User: The target is a GIY-YIG nuclease family protein from Bacteroidota.

Target sequence: MKNYNNEPFISTDLNLLKELDSISEKLHKNMITEGKSFIVKDILDKKKFNSFWDFEPHDENKYTKKEYKGIYAFASVTNGIVNFKYIGISQTIKRRFNAHTKRTTRQEASWAYLMIKKDLVEKTLKERESYIPIYQKEKIYPLRFTFFPIEDNMLLHIAEVYCVNKLHSYWNSFETH

Starting minibinder: MSDESIIDIELVPRDPGRKVQRARLTVTKEDAREPMKALRELERTSPFGARYERSGDRELITFSSRSDPGDVDLRIYRR

Backbone model:
């Protein structure tokens, strides 16, 4: 068994930074390109999710679950202007999309819960969670969704931070630690 | 005169059984300016629980991601 805690730094080249710009530009362009992004409400059927994308999925856990690894975005588009609302990364984008749009716990539907927590400050935790389906329907389902595959874990995590800033993704700035 | 900057990047999982991934970027100081400025702006707005630390002429910026799966800290060291 390898001990990865002491692995040496691996040299990387300047192209990492250019890849970050390319990813952010792709996410933006996808939101205004027919066939590269979709209204969330129109792609809620889990059985059809993979049919919308040109990317080759991979099997998760070798049991034929077709998944995508990468960066995803939710945005509104008004008169060609893209307003990014939420950006995230996942090893399993289909599962994460389903969590954001259909699950009803604060841990799974974390973005819907974030919006609720900001709006309904005086409510208890249980009361806030009861609003998750309403917020999903009213605030998330009308948005456009896209993603971009990223295989490299280093690039994946850096891209999340970079794209949130570069694209001015609104709701990410309300996550605190 | 040296115009190079070394940027070390670590992905440190919360679960200590998971692999730490490390990368070293050697760039000119000019090529690093905009990306480092963007990362500093994110630290100030704190969308990912950013933390800034300085020890002498070394800087460390840490972002704590809650993204699925496997919560990680992204650590960026500048010399």
């Amino acid at each position: 068994m390898k001990n990865y805690n002491n692995e040496p730094f691996i040299s990387t080249d300047l192209n990492l930074l250019k890849e970050l710009d390319s990813i952010s530009e792709k996410l933006h362009k996808n939101m205004i390109t027919e066939g590269k992004s979709f209204i969330v409400k129109d792609i809620l059927d889990k059985k059809k999710f993979n049919s919308f994308w040109d990317f080759e999925p991979h099997d998760e856990n070798k049991y034929t679950k077709k998944e995508y690894k990468g960066i995803y975005a939710f945005a509104s588009v008004t008169n060609g202007i893209v307003n990014f609302k939420y950006i995230g990364i996942s090893q399993t984008i289909k599962r994460r999309f389903n969590a954001h749009t259909k699950r009803t716990t604060r841990q799974e539907a974390s973005w819907a819960y974030l919006m609720i927590k900001k709006d309904l400050v005086e409510k208890t935790l249980k009361e806030r969670e009861s609003y998750i389906p309403i917020y999903q329907k009213e605030k998330i389902y009308p948005l456009r969704f896209t993603f971009f595959p990223i295989e490299d874990n280093m690039l994946l995590h850096i891209a999340e931070v970079y794209c949130v800033n570069k694209l001015h993704s609104y709701w990410n700035s309300f996550e605190t630690h | 005169m040296s115009d190079e900057s070394i940027i070390d990047i670590e992905l440190v999982p919360r679960d200590p059984g998971r692999k730490v991934q490390r990368a070293r970027l050697t760039v000119t100081k000019e090529d690093a300016r905009e990306p480092m400025k963007a990362l500093r702006e994110l630290e100030r707005t704190s969308p990912f629980g950013a933390r800034y630390e300085r020890s002498g002429d070394r800087e460390l910026i840490t972002f704590s991601s809650r993204s699925d799966p496997g919560d990680v800290d992204l650590r960026i060291y500048r010399r």

Advisor: All structures and outcomes here are computed predictions, untested by experiment.

User: What does p.Leu11Phe/p.Asp31Val do to the binder?

Advisor: Predicted affinity decreases. In the parent, the best design so far, Leu11 rests against target Asn153, Met154 and His157, and Asp31 against target Leu14. The variant has no reliable placement, and either substitution could be responsible.

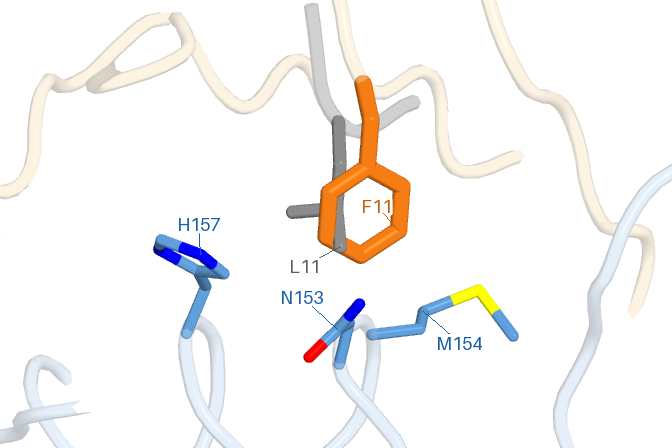
Position 11 with p.Leu11Phe beside target Asn153, Met154 and His157, with the old side chain gray, the new one orange and the target blue. Dashes in these pictures mark polar contacts in a single prediction; the text follows the consensus of the predictions, so the two can differ.

User: And p.Leu11Trp alone?

Advisor: It scores below the parent, again without a dependable binding mode. Together with the phenylalanine result, this suggests that the site by target Met154 and His157 fits leucine but lacks room for an aromatic ring.

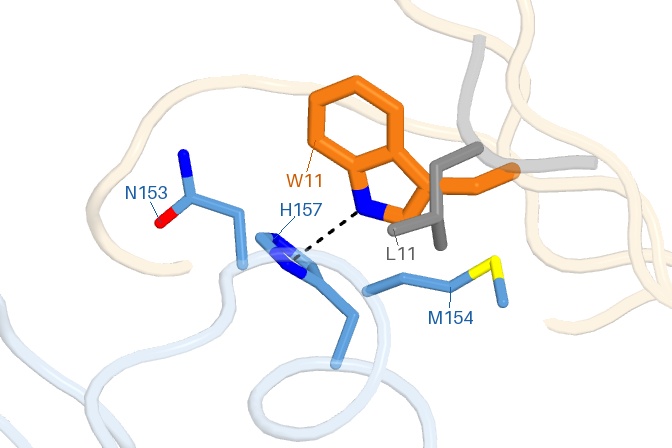
The p.Leu11Trp substitution beside target Asn153, Met154 and His157.

User: What about p.Ala23Leu/p.Gly49Asn?

Advisor: Predicted affinity holds steady. On strand 2, Leu23 keeps alanine's contact with target Met154 and adds Ile10 and Thr12, while Asn49 meets target Thr176. Losses elsewhere, including binder Ser67's hydrogen bond to target Glu160, may offset these gains. The parent stays.

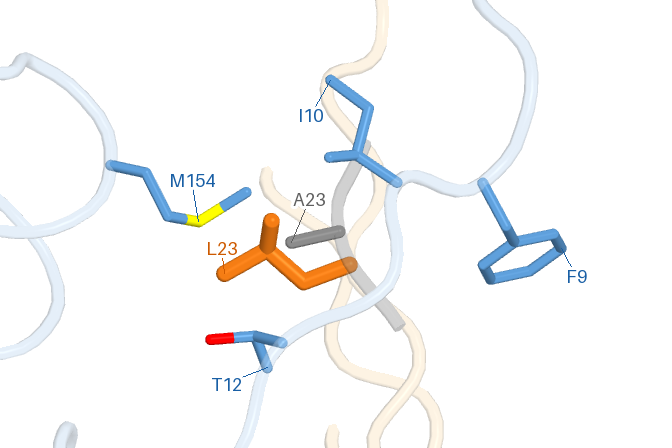
The p.Ala23Leu substitution among target Phe9, Ile10, Thr12 and Met154.

User: How does p.Asp68Ser/p.Val72Ala fare?

Advisor: It scores below the parent. Loop residue Asp68 hydrogen-bonds to target Ser90, and Val72 lies against target His157. With both shortened, the complex is not modelled reliably, and their effects cannot be separated.

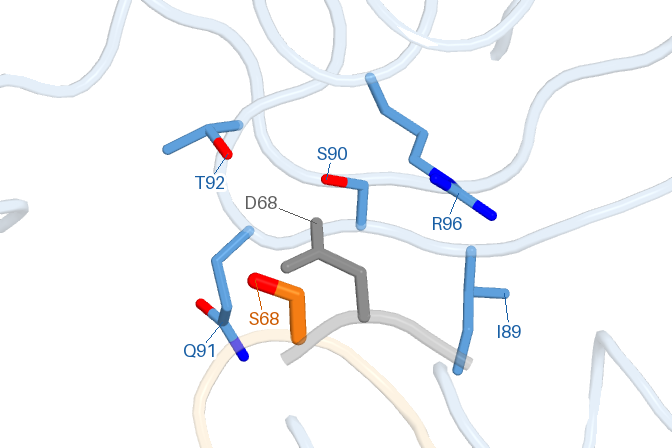
The p.Asp68Ser substitution near target Ile89, Ser90 and Gln91.

User: And p.Asp68Glu?

Advisor: It scores level with the parent, which is retained. The longer glutamate gives up the hydrogen bond and only grazes target Ile89, Ser90 and Arg96, so that bond appears dispensable, at least while the charge remains.

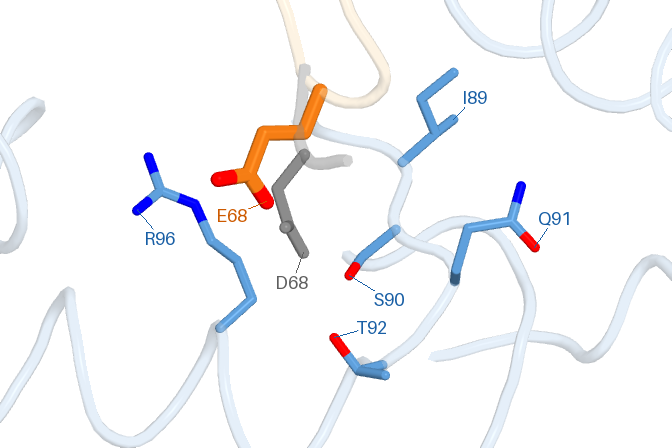
The p.Asp68Glu substitution near target Ile89, Ser90 and Arg96.

User: What happens with p.Asp8Asn/p.Leu42Pro?

Advisor: Predicted affinity decreases, and the binder's placement becomes uncertain. In the parent, Asp8 touches target Phe9, and Leu42 meets target Val161 and Asn165. Proline lacks a backbone NH and may disrupt helix 1, though losing the charge at position 8 could also matter.

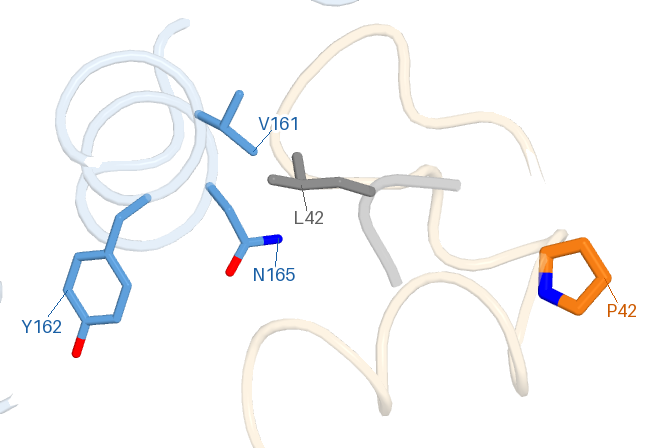
The p.Leu42Pro variant, overlaid on the parent's pose, near target Val161, Tyr162 and Asn165.

User: What about p.Ser46Ala?

Advisor: Predicted affinity is essentially unchanged. Neither side chain at this loop position makes lasting contact with the target, and the parent keeps serine.

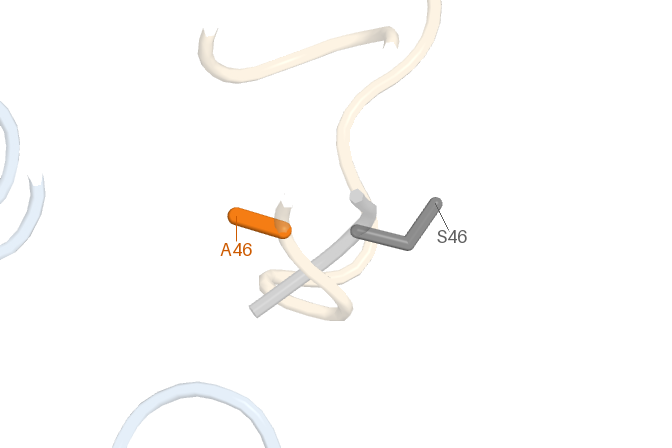
The p.Ser46Ala substitution, with no target residue close enough to show.

User: And p.Pro35Leu?

Advisor: Predicted affinity increases, making this the new parent. In helix 1, proline touches target Leu17, whereas leucine reaches both Leu16 and Leu17. Better hydrophobic packing probably outweighs the losses elsewhere, which include binder Arg22's backbone hydrogen bond with target Ile10.

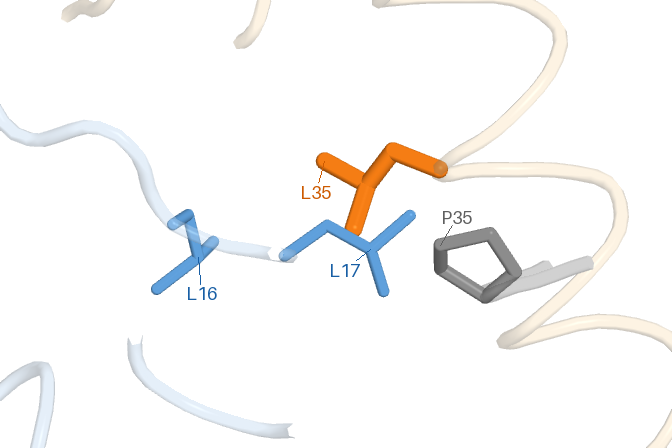
The p.Pro35Leu substitution beside target Leu16 and Leu17.

User: What does p.Thr45Ser do?

Advisor: It scores about the same as the parent. Threonine in helix 1 only brushes target Asn165, while serine hydrogen-bonds to it. That bond may merely replace one with water, and threonine stays.

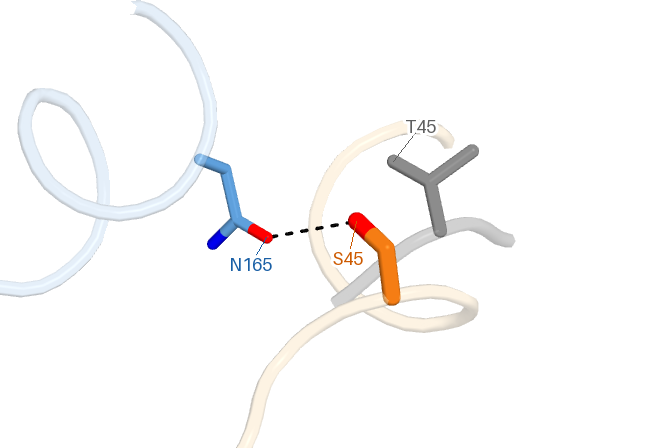
The p.Thr45Ser substitution beside target Asn165.

User: How about p.Leu25Ile?

Advisor: Predicted affinity hardly moves, so leucine remains. Isoleucine on strand 2 keeps the contact with target Thr12 and trades Leu16 for Leu14, apparently an even hydrophobic exchange, although binder Phe48 also loses target Val161.

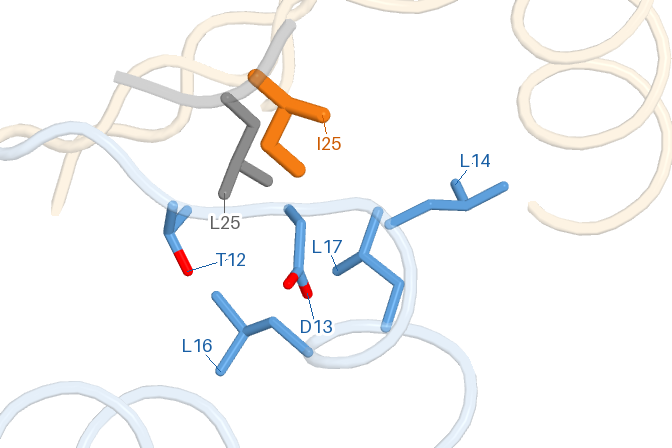
The p.Leu25Ile substitution near target Thr12, Leu14 and Leu16.

User: And p.Ser65Leu/p.Val72Leu?

Advisor: This variant scores above the parent and replaces it. Position 65 trades a hydrogen bond to target Glu160 for packing against His157, which Leu72 also meets more fully than valine does. Binder Ser67 gains a hydrogen bond to that histidine. Enclosing its ring plausibly helps, but neither leucine can be credited alone.

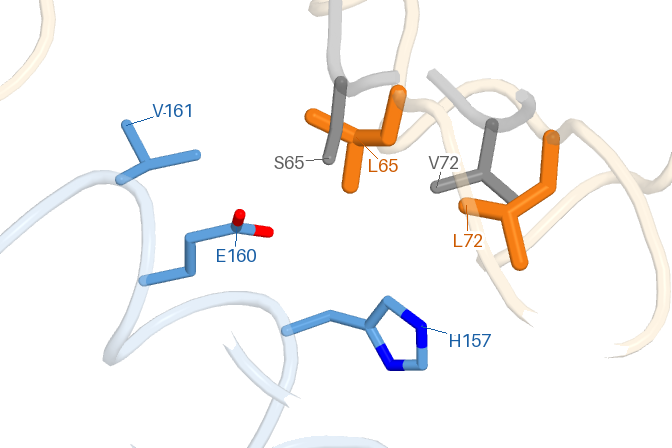
The p.Ser65Leu/p.Val72Leu substitutions near target His157, Glu160 and Val161.

User: What about p.Arg24Phe?

Advisor: Predicted affinity decreases. Arg24 lies against target Phe9, and its backbone pairs with target Ile10 and Thr12. Phenylalanine preserves the Phe9 and Ile10 interactions but loses the Thr12 bond, suggesting looser strand pairing.

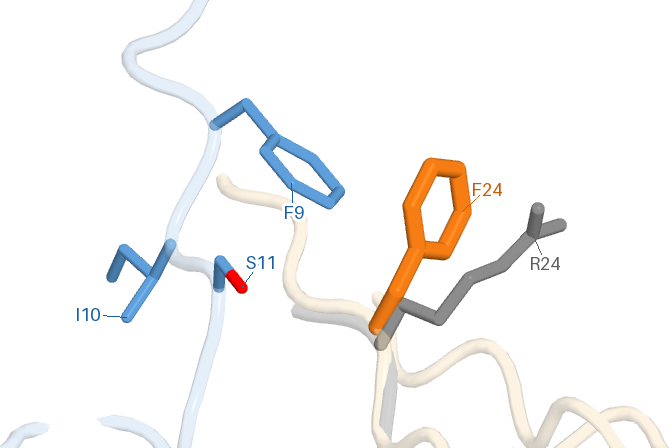
The p.Arg24Phe substitution near target Phe9, Ile10 and Ser11.

User: And p.Arg24Gln?

Advisor: It scores below the parent. Glutamine touches target Pro8 instead of Phe9 and loses the backbone pairing, although binder Leu35 picks up target Leu17. Both results suggest that arginine's long, positive side chain against the Phe9 ring helps align the strand.

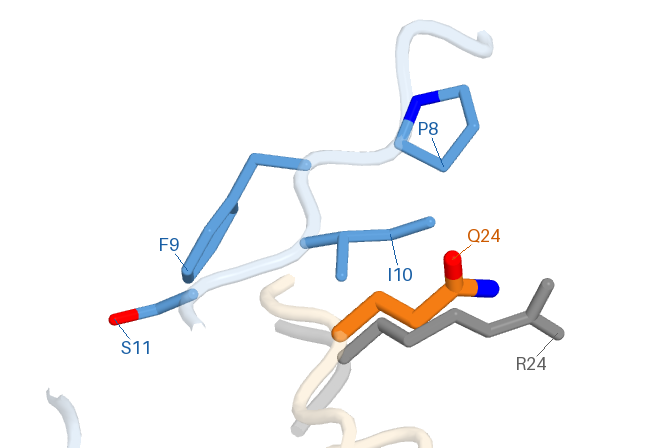
The p.Arg24Gln substitution near target Pro8, Phe9 and Ile10.

User: What does p.Leu42Ser do?

Advisor: Predicted affinity increases, and serine is carried forward. It keeps leucine's contact with target Asn165 but gives up Val161. The contacts alone don't explain the gain; perhaps a small polar residue lets an intact helix settle beside the asparagine.

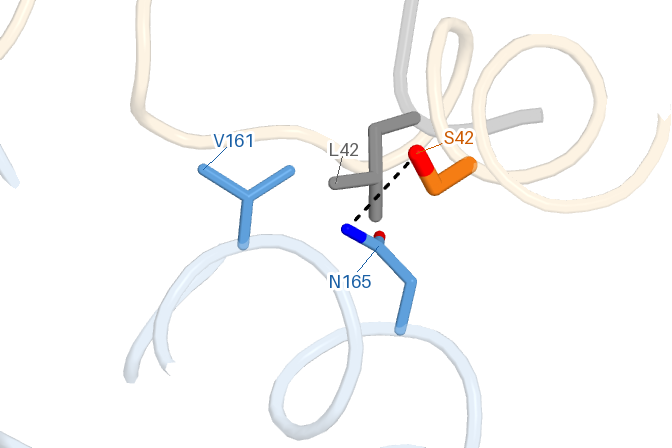
The p.Leu42Ser substitution beside target Val161 and Asn165.

User: How does p.Asp8Ser/p.Ser42Arg fare?

Advisor: Predicted affinity decreases sharply. Ser8 loses aspartate's contact with target Phe9. Arg42 still touches target Asn165, but the binder shifts: Arg24 leaves target Phe9, Leu35 leaves target Leu16, and Thr45 loses a hydrogen bond it makes to target Asn165 in this parent. Arginine's bulk, the missing aspartate or both could be the cause.

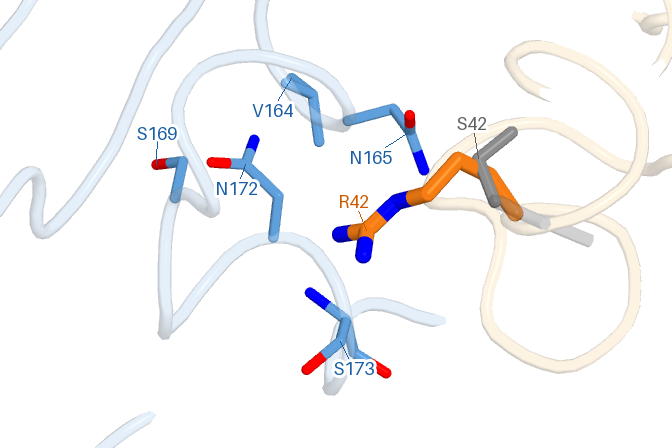
The p.Ser42Arg substitution near target Val164, Asn165 and Ser169, with the parent overlaid on the variant's pose.

User: What about p.Gln21Glu/p.Gly49Asn?

Advisor: It scores above the parent and takes its place. Gln21 only skims target Asn153 and Met154, whereas Glu21 lies against Asn153 and hydrogen-bonds to it. Asn49 grazes target His177, which glycine does not, and binder Pro47 gains a backbone hydrogen bond to that histidine. Carboxylate is a good partner for an amide, but glutamate's contribution is not isolated.

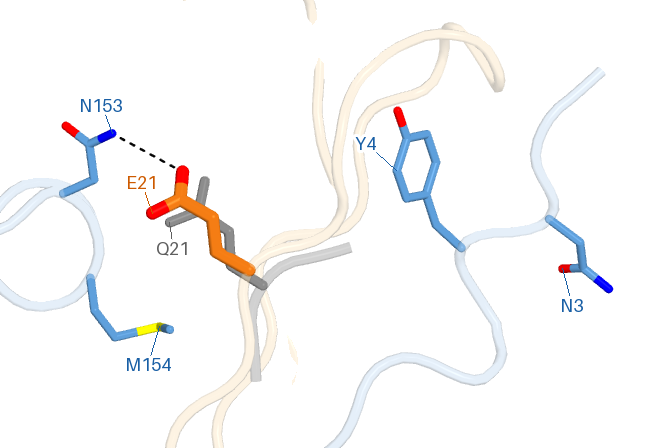
The p.Gln21Glu substitution near target Tyr4, Asn153 and Met154.

User: And p.Ser64Lys?

Advisor: Predicted affinity stays much the same. Both side chains on strand 4 are at the fringe of target His177. Binder Phe48 gains contact with that histidine to no evident benefit, so serine stays.

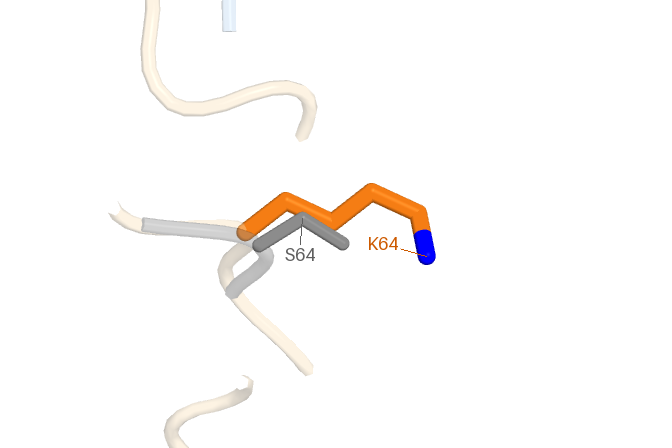
The p.Ser64Lys substitution, with no target residue close enough to show.

User: What happens with p.Ala23Glu/p.Ser67Thr?

Advisor: The variant scores below the parent and is not kept. Glu23 meets target Thr12 and Met154 more closely than alanine does, but brings negative charge near target Asp152. Thr67 loses serine's hydrogen bond to target His157. Repulsion, the lost bond or both may be responsible.

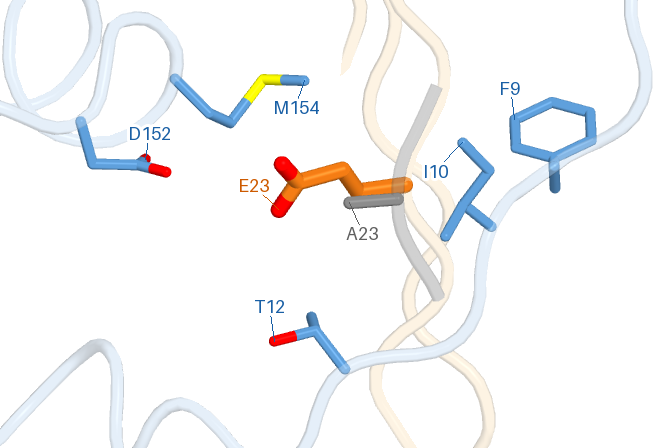
The p.Ala23Glu substitution near target Thr12, Asp152 and Met154.

User: Which design is best overall?

Advisor: The one carrying p.Gln21Glu/p.Pro35Leu/p.Leu42Ser/p.Gly49Asn/p.Ser65Leu/p.Val72Leu. It scores far above the starting design, with a confidently predicted interface.

Its sequence is: MSDESIIDIELVPRDPGRKVERARLTVTKEDARELMKALRESERTSPFNARYERSGDRELITFSLRSDPGDLDLRIYRR

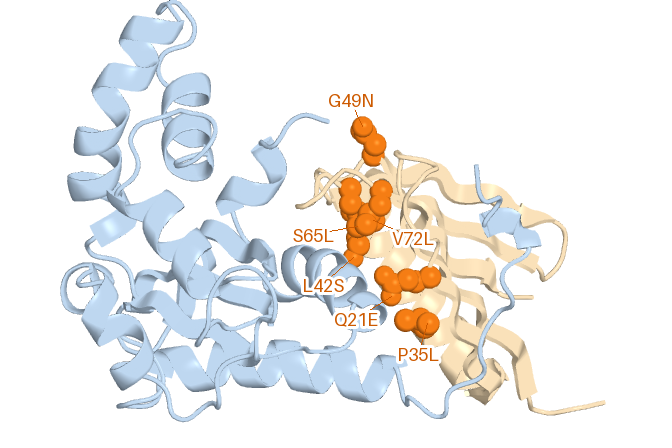
The final complex, with the target pale blue, the binder pale orange and the side chains that differ from the start as orange spheres.

User: What does this target want from a binder?

Advisor: The predictions favor a strand paired with the backbone of target Ile10 and Thr12, through binder Arg22 and Arg24, with both arginines against target Phe9. They also favor hydrophobic cover along the target helix from Met154 to Val164. Binder Ile9 and Leu74 meet target Ile158; binder Leu11, Leu65 and Leu72 surround target His157; and binder Phe48 and Phe63 meet target Val161. Binder Leu35 adds packing against target Leu16.

Around these contacts, the favored partners are polar: binder Glu21 for target Asn153, Ser67 for target His157, and small Ser42 with Thr45 for target Asn165. The tested single substitutions at binder positions 25, 45, 46, 64 and 68 make little difference.

The predictions argue against aromatic bulk at binder position 11 and against phenylalanine or glutamine in place of Arg24. Less certainly, since these occur only in pairs, they disfavor proline or arginine at 42, replacing Asp8, shrinking position 72, threonine at 67, and negative charge at 23 beside target Asp152.